The target is a 5'-deoxynucleotidase from Heterotrichida.

Target sequence: MEVFKFLEFVSRLKHLPRKGWVIKGIESPETVAGHMYRMAMSAFLLPRDMNIQKIIKMALVHDLSESIVGDITPCDKVLPERKRQLEARAMNEILKCVPQWSQEEILSLWEEYENLSSSEALLVKDLDKFDMILQGFEYEKSQKRDLSDFFEGLHIFHTDLIRSWALIVYTEREKYKSSMPSS

Starting minibinder sequence: GGGGDDDEEDRRLEREARRVLEELYRRVKEARREYDRTPSPRHKRGIMEFFDVAIEFAEEYIYTPPRDPRRLGRLIRRFIRRVRRLLRRWARE

Here is the predicted structure of the unmutated complex.
């Protein structure tokens, strides 16, 4: 079904495990699509004066290239320039499968995100990092793993709003660790 | 005109909010270390109360519009007052 070729790329994301969790030995790790879905859903918690529709769209397209190139992590030792080239080529291939008006919108959103060229892009980047620490804390509780590498502090966030979300997760994590018996 | 002054006040508020959030994060980590060191169950309960106060501040901040300096100022002052009361209670107990 050529008309639905774009959805085949999306299907790959539905089955692609997030490599950061795979590397840490997490059982049944979340998929790239699952991560993107929760990022987009978290936009409903944002203040009404933000461009929520744009934020949701950007979250849902920002990792589309991973359907072709996979989830490239720092452990893969791919140079940033090379990673950007691979992702740009992948985006070009994916976008050939959508109507022209969608090509323009998706490409613009993706480039805006990659360049961090707007307040929405900074916020989506923060939601990406926030979803990671929230998921990491969930895994620490359910699978008894040490995922401290993922909890780098508030300095990694661009926006004060998401720093406040992260502070809640960090503080809940300290409460949890304080209540844990030493085994 | 007025736009320039409003922009500078907004940036000042953003810097103040960031300083408060970073300071609060640092104190949460310090409180965790004190939790591990103290044998006092009363002191441990006070630290858990501090964690709850930190979460409550962050929750209230989420619903404070970025361009509402009066609400942000009231939030910061209320938070400082609560932390001071909490610390005084610990000193008596």
């Amino acid at each position: 079904m050529e008309v639905f070729k774009f959805l085949e790329f999306v299907s790959r994301l539905k089955h692609l495990p997030r490599k950061g969790w795979v590397i840490k030995g997490i059982e049944s790790p979340e998929t790239v699509a699952g991560h993107m879905y929760r990022m987009a859903m978290s936009a409903f918690l944002l203040p009404r004066d933000m461009n929520i529709q744009k934020i949701i769209k950007m979250a849902l397209v920002h990792d589309l290239s991973e359907s072709i190139v996979g989830d490239i992590t720092p452990c893969d030792k791919v140079l940033p320039e090379r990673k950007r080239q691979l992702e740009a080529r992948a985006m070009n291939e994916i976008l050939k499968c959508v109507p022209q008006w969608s090509q323009e919108e998706i490409l613009s959103l993706w480039e805006e995100y990659e360049n961090l060229s707007s307040s929405e892009a900074l916020l989506v980047k923060d939601l990406d990092k926030f979803d990671m620490i929230l998921q990491g804390f969930e895994y620490e509780k359910s699978q008894k793993r040490d995922l401290s590498d993922f909890f780098e502090g508030l300095h990694i966030f661009h926006t004060d709003l998401i720093r406040s979300w992260a502070l809640i997760v960090y503080t809940e994590r300290e409460k949890y660790k304080s209540s844990m018996p030493s085994s | 005109g007025g736009g320039g002054d409003d922009d500078e006040e907004d940036r000042r508020l953003e810097r103040e909010a960031r300083r408060v959030l970073e300071e609060l994060y640092r104190r949460v980590k310090e409180a965790r270390r004190e939790y591990d060191r103290t044998p006092s169950p009363r002191h441990k309960r006070g630290i858990m109360e501090f964690f709850d106060v930190a979460i409550e501040f962050a929750e209230e901040y989420i619903y404070t519009p970025p361009r509402d300096p009066r609400r942000l100022g009231r939030l910061i002052r209320r938070f400082i007052r609560r932390v001071r009361r909490l610390l005084r209670r610990w000193a008596r107990e």

All structures and binding effects described here were predicted from computer models of the interface, not measured.

## Y25E and E59D

On the binder's first helix, Y25 lay against target G153, L154 and Y170; on its second, E59 grazed target I168. The mutant carrying Y25E and E59D came out far behind the starting design in the prediction. It had no reliable binding pose. Replacing an aromatic ring with a carboxylate on a largely nonpolar patch was the likelier cause, though the changes were not separated.

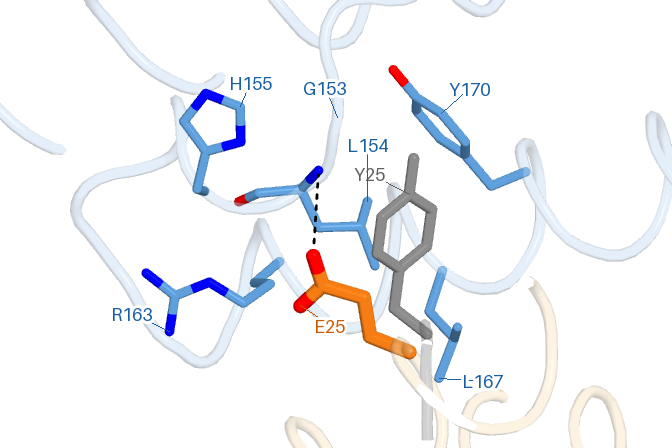
Y25E near target G153, L154 and Y170, with the old side chain gray, the new one orange and target residues blue. In every panel, a dashed line is a polar contact in that particular model; only those that persist from model to model count as bonds in the text.

## E14R and R32Y

Binder E14 brushed target D160, while binder R32 formed a salt bridge with target E174 and rested against K177 and S178. Together, E14R and R32Y were strongly disfavored by the calculation, which found no convincing complex. Tyrosine could not replace the charge pairing with E174, a plausible source of the loss.

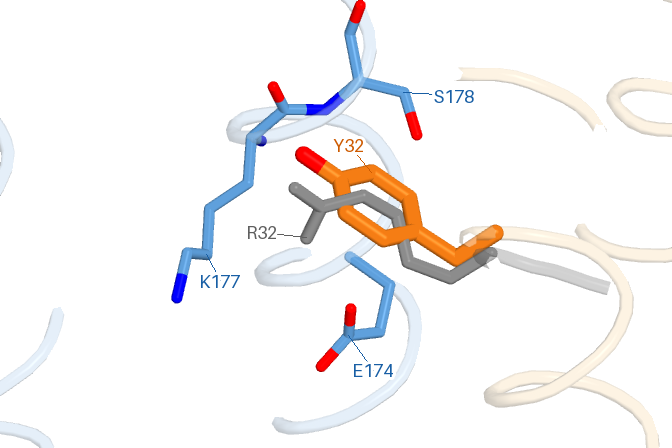
R32Y laid onto the earlier pose, beside target E174, K177 and S178.

## R18L and M48Y

Binder R18, in the first helix, paired with target D160 despite the nearby positive charge of R163. Binder M48, in the second, leaned on target K175. With R18L and M48Y, the design was predicted to bind much worse, and its placement became uncertain. Either the lost salt bridge or a rigid ring in place of flexible methionine could have been responsible.

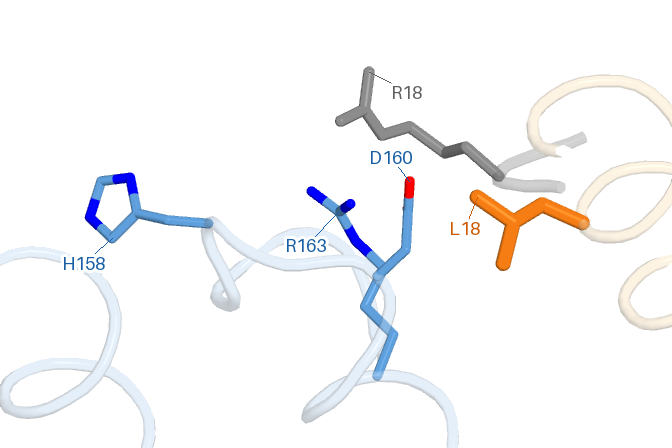
R18L laid onto the earlier pose, near target H158, D160 and R163.

## A58F and I62L

In the binder's second helix, A58 sat against target S164, L167 and I168, and I62 against S164 and W165. The predicted effect of A58F with I62L was strongly negative. No dependable pose emerged, perhaps because a phenyl ring did not fit where the helices approached so closely.

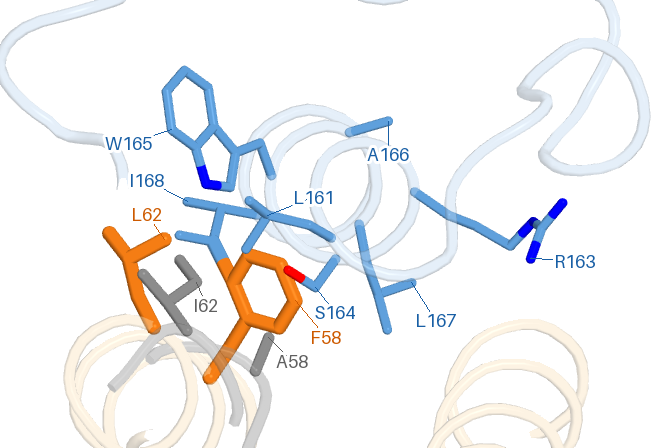
A58F and I62L with target S164, W165, L167 and I168.

## Y25M and A58K

This mutant combined Y25M, at the contact with target G153, L154 and Y170, with A58K, facing target S164, L167 and I168. It fell far behind in the prediction and lacked a well-defined pose. Methionine gave up the ring's broad surface, and lysine brought charge to nonpolar neighbors; either might have hurt.

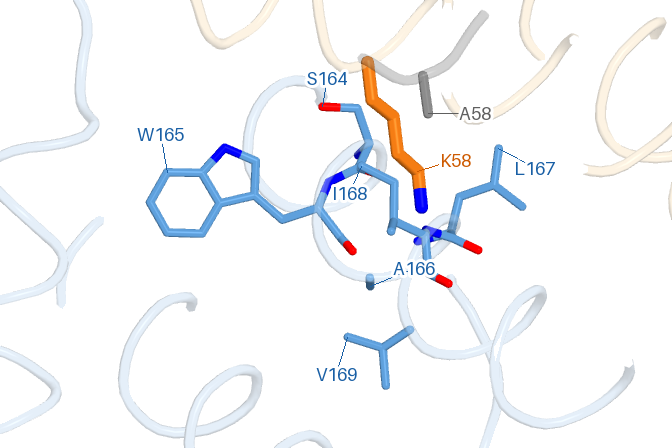
A58K laid onto the earlier pose, near target S164, L167 and I168.

## R32M

R32M alone replaced the binder arginine that touched target E174, K177 and S178. It was predicted to be highly deleterious, leaving no trustworthy pose. Methionine is also long and flexible, so the result suggested that the charged tip paired with E174 mattered more than packing, even with the like charge of K177 nearby.

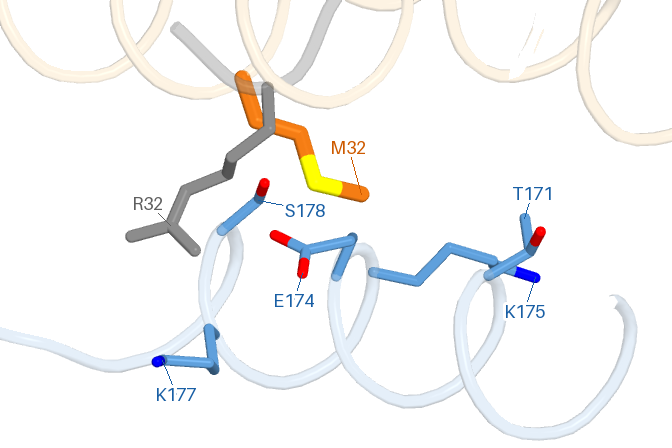
R32M laid onto the earlier pose, beside target E174, K177 and S178.

## A58L and I62G

A58L enlarged the binder residue facing target S164, L167 and I168, while I62G removed the side chain touching S164 and W165. The pair was predicted to be about neutral, and the starting design remained the current lead.

Binder L58 kept the same partners, whereas G62 only skimmed target L161. Binder Y35 gained a hydrogen bond to the backbone of target S178, and binder Y61 lost its packing on target D160. Position 58 apparently had room for leucine, at least alongside glycine at 62.

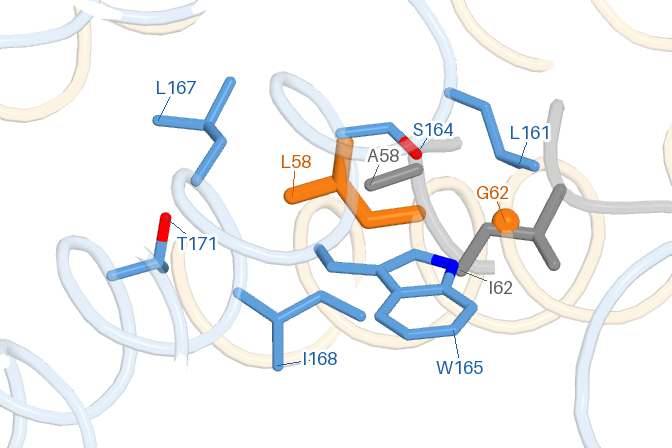
A58L and I62G with target L161, S164, W165, L167 and I168.

## E14N and D52W

Binder E14 made only a glancing contact with target D160, but D52, in the second helix, formed a salt bridge with target K175. The calculation heavily disfavored E14N with D52W and could not place the binder with confidence. Trading that ion pair for a bulky indole seemed the more probable cause.

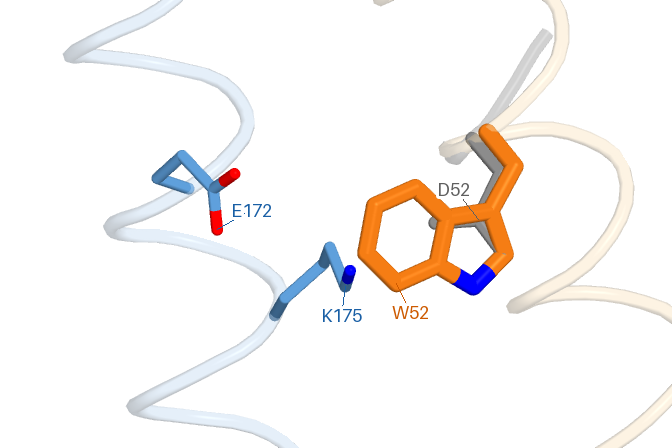
D52W laid onto the earlier pose, near target E172 and K175.

## R32Q

R32Q put a neutral amide in place of the binder arginine paired with target E174. This mutant was predicted to bind far worse than the current lead. Again no reliable pose appeared. Glutamine can donate hydrogen bonds, but seemingly could not substitute for arginine's charge and reach.

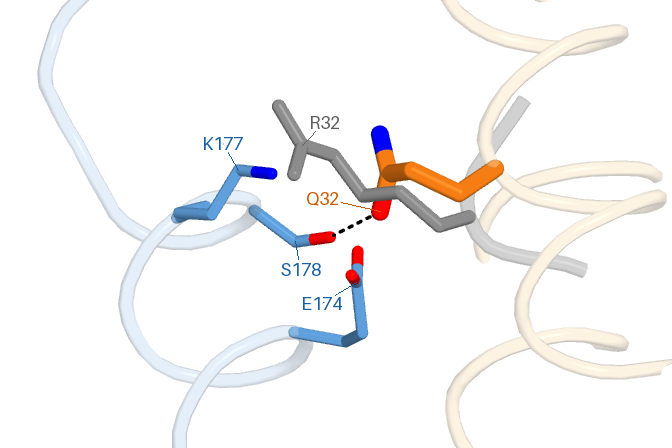
R32Q beside target E174, K177 and S178.

## L24K and A54S

Binder L24 rested on target L167, and A54, on the other binder helix, lightly touched L167 and T171. The mutant with L24K and A54S came out behind in the prediction.

Binder K24 still reached L167, but S54 only brushed T171. Binder R18 and Y61 lost packing on target D160, as did A58 on target S164, while L21 gained contact with target R163. Both changes added polarity around an exposed leucine, which probably suited it poorly.

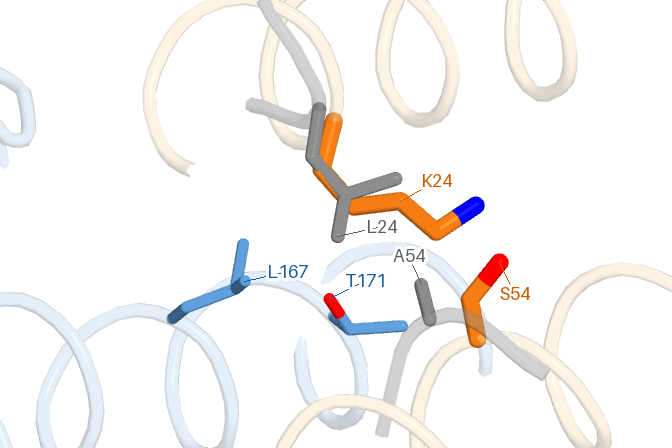
L24K and A54S with target L167 and T171.

## R32F and I62F

R32F and I62F placed rings at distant sites, where binder R32 had paired with target E174 and I62 had touched target S164 and W165. The predicted effect was strongly negative.

The binder shifted, with F32 against E174 and F62 against target D160 and L161. Binder Y63 gained contacts with target L45, P47 and L161, but R18, L21 and L24 lost their packing on target D160, S164 and L167, respectively. The missing salt bridge and added bulk may both have displaced the first helix.

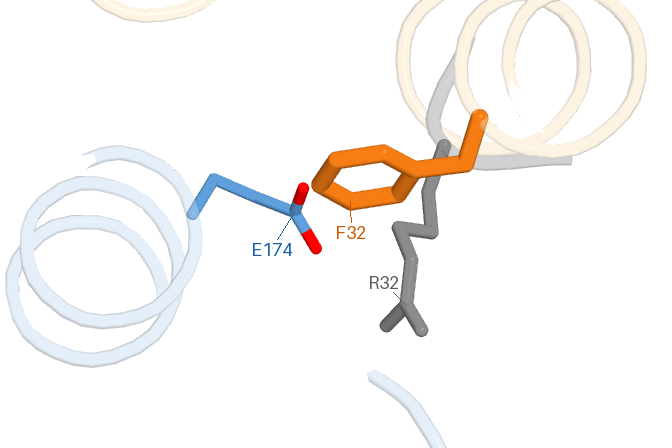
R32F beside target E174, with the old binder laid onto the new pose.

## A54V

A54V added two methyl groups to a binder residue that only just reached target L167 and T171. It came out ahead in the prediction and became the current lead.

Binder V54 packed against both residues, probably filling space that alanine had left empty. Elsewhere, binder Y35 gained a hydrogen bond to the backbone of target S178, and binder A58 lost its packing on target S164.

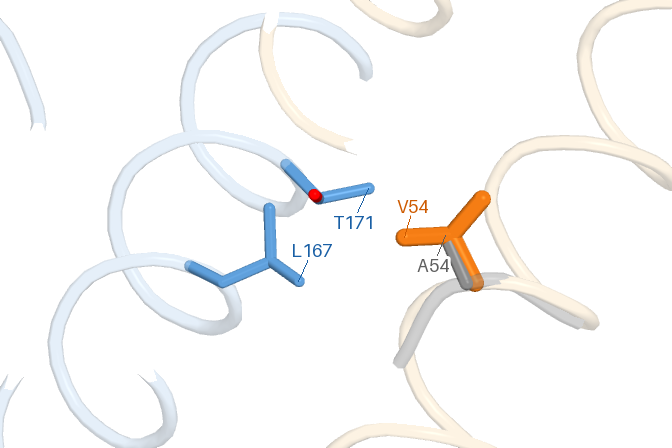
A54V with target L167 and T171.

## Y25W and V54F

Y25W enlarged the binder ring on target G153, L154 and Y170, and V54F enlarged the residue on target L167 and T171. Compared with the current lead, the mutant was predicted to bind much worse. No credible pose remained, suggesting that at least one site could not accommodate the extra volume.

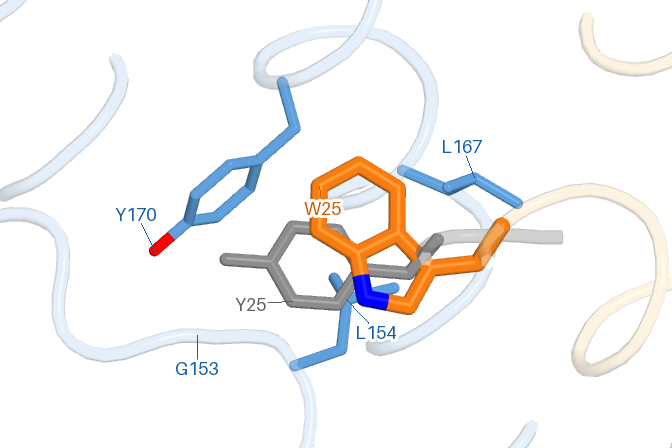
Y25W near target G153, L154, L167 and Y170.

## E22W and L24H

In the binder's first helix, E22 lay loosely by target L154, H155 and R163, and L24 covered target L167. E22W with L24H was predicted to be very deleterious, with no settled pose. Tryptophan removed a negative charge near R163, and histidine offered L167 a more polar partner; their shares in the outcome were unknown.

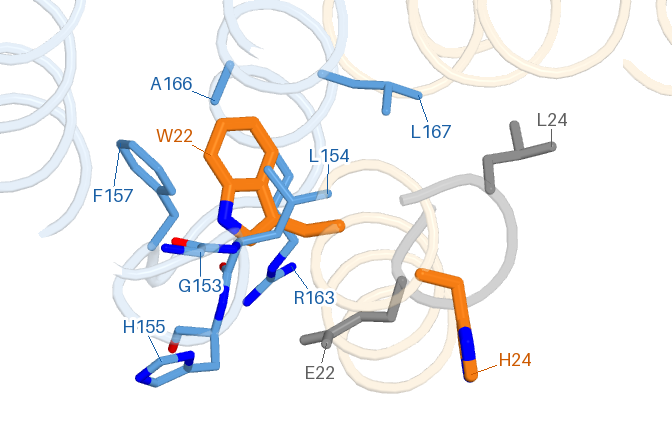
E22W and L24H laid onto the earlier pose, near target L154, H155, R163 and L167.

## L21T and E22R

In the current lead, binder L21 packed against target D160 and S164, next to E22 and its light contacts with target L154, H155 and R163. The calculation disfavored L21T with E22R.

Binder T21 only grazed target L154, R163 and L167, and R22 held no lasting contact. Binder Y61 lost packing on D160, although P66 gained target P47. Threonine was probably too short, and arginine may have been repelled by R163.

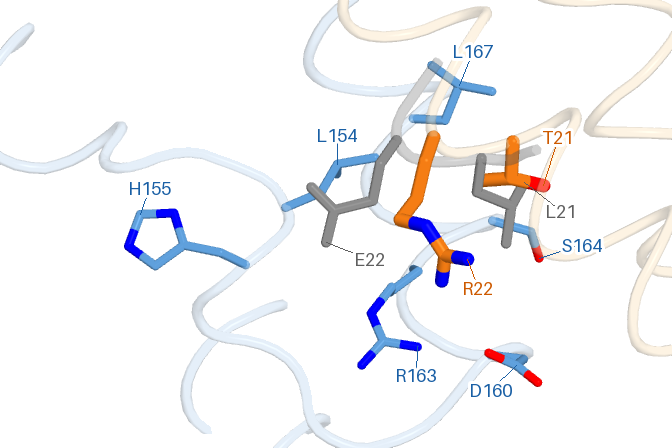
L21T and E22R with target L154, D160, R163, S164 and L167.

## E14H and Y35Q

Binder E14 skimmed target D160, while binder Y35 lay on target S178 and hydrogen-bonded to its backbone. The mutant with E14H and Y35Q came out far behind in the prediction.

Binder H14 kept the faint contact, but Q35 had no persistent partner. Binder K44 picked up a hydrogen bond to the S178 backbone, and L21 lost packing on D160. The loss of tyrosine's reach and surface offered the most direct explanation.

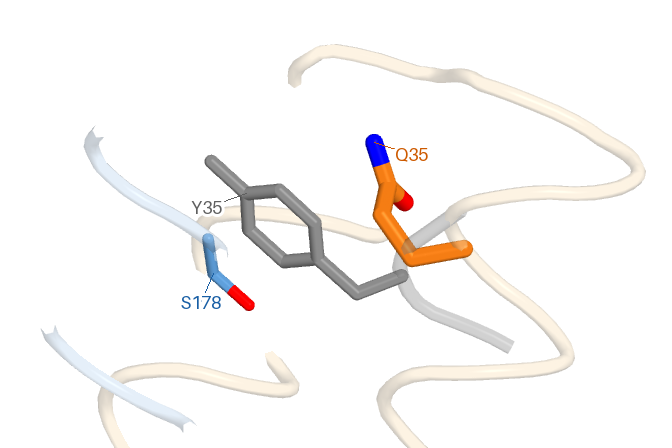
Y35Q beside target S178.

## Y61A and I62T

Late in the binder's second helix, Y61 covered target D160 and S164, and I62 now touched target S164, W165 and I168. With Y61A and I62T, the design was predicted to bind worse.

Binder A61 scarcely reached S164. Binder T62 hydrogen-bonded to S164 and packed on W165, and E59 gained packing on I168. These gains seemingly did not make up for the missing ring.

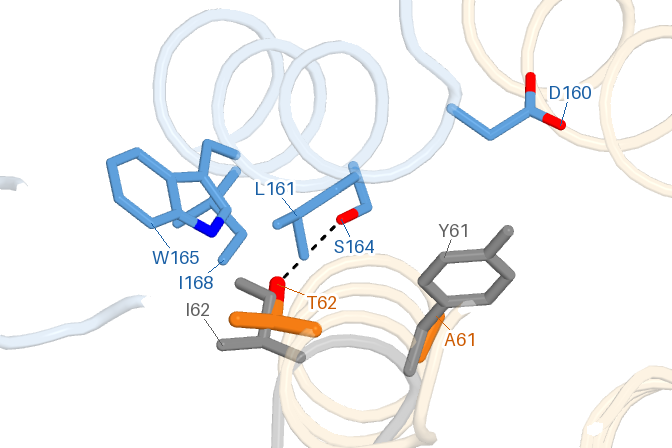
Y61A and I62T with target D160, S164, W165 and I168.

## E22D and I62A

E22D shortened the binder's acidic side chain near target L154, H155 and R163, while I62A trimmed the residue against target S164, W165 and I168. The pair was predicted to be beneficial and became the current lead.

Binder D22 formed a salt bridge with R163, A62 only lightly touched target L161, S164 and W165, and binder E59 packed on I168. The shorter acid may have placed its charge better, and alanine may have eased crowding, but neither change was tested alone.

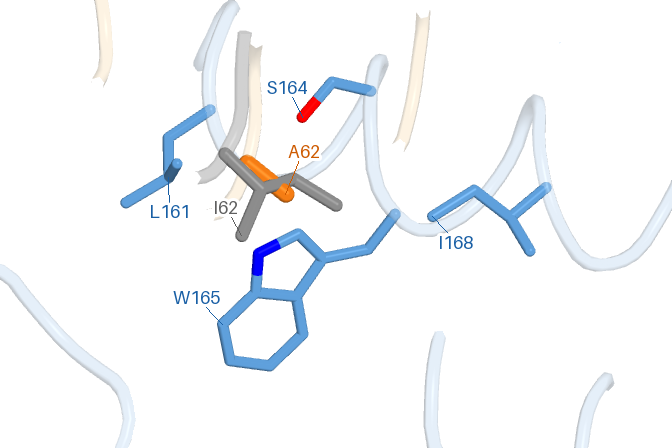
I62A with target L161, S164, W165 and I168.

## What the predictions favored

The best design carried E22D, A54V and I62A. It had a confidently modelled interface and was predicted to bind far better than the starting design.

Final sequence: GGGGDDDEEDRRLEREARRVLDELYRRVKEARREYDRTPSPRHKRGIMEFFDVVIEFAEEYAYTPPRDPRRLGRLIRRFIRRVRRLLRRWARE

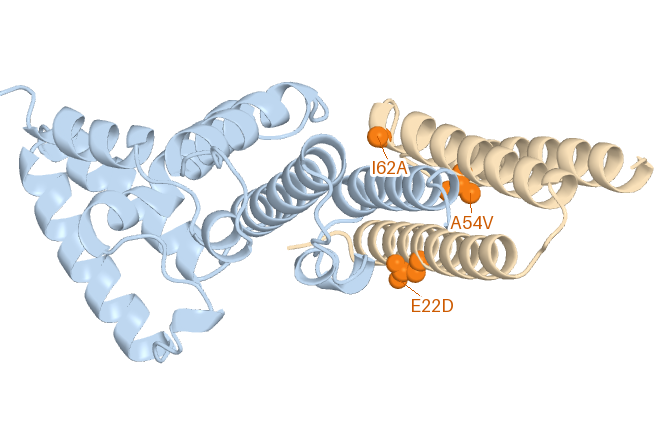
The whole final complex, with the target pale blue, the binder pale orange and side chains that differ from the start as orange spheres.

The predictions favored two binder helices laid along the target helix that runs from D160 to S178. At the center, target L167, I168 and T171 were met by nonpolar binder residues L24, V28, V54, I55 and A58, with L21 beside target D160 and S164. Valine at 54 was the only improvement traced to a single change. Binder rings covered the surrounding surface: Y25 on target G153, L154 and Y170, Y35 on S178, Y61 on D160 and S164, and the untested F51 on T171, E174 and K175. Position 62 could be small.

Complementary charges lined this core. Arginine at binder position 32, paired with target E174, had the firmest support, since both single replacements were strongly disfavored. Paired changes also supported aspartate at 22 for target R163, aspartate at 52 for target K175, and arginine at 18, which ended up hydrogen-bonded to the backbone of target H158.

The calculations argued against losing these charges or the tyrosines, adding polar groups around target L167, and putting large rings at binder positions 54, 58 or 62. Most of these warnings came from double mutants, so they applied more surely to the combinations than to any one residue.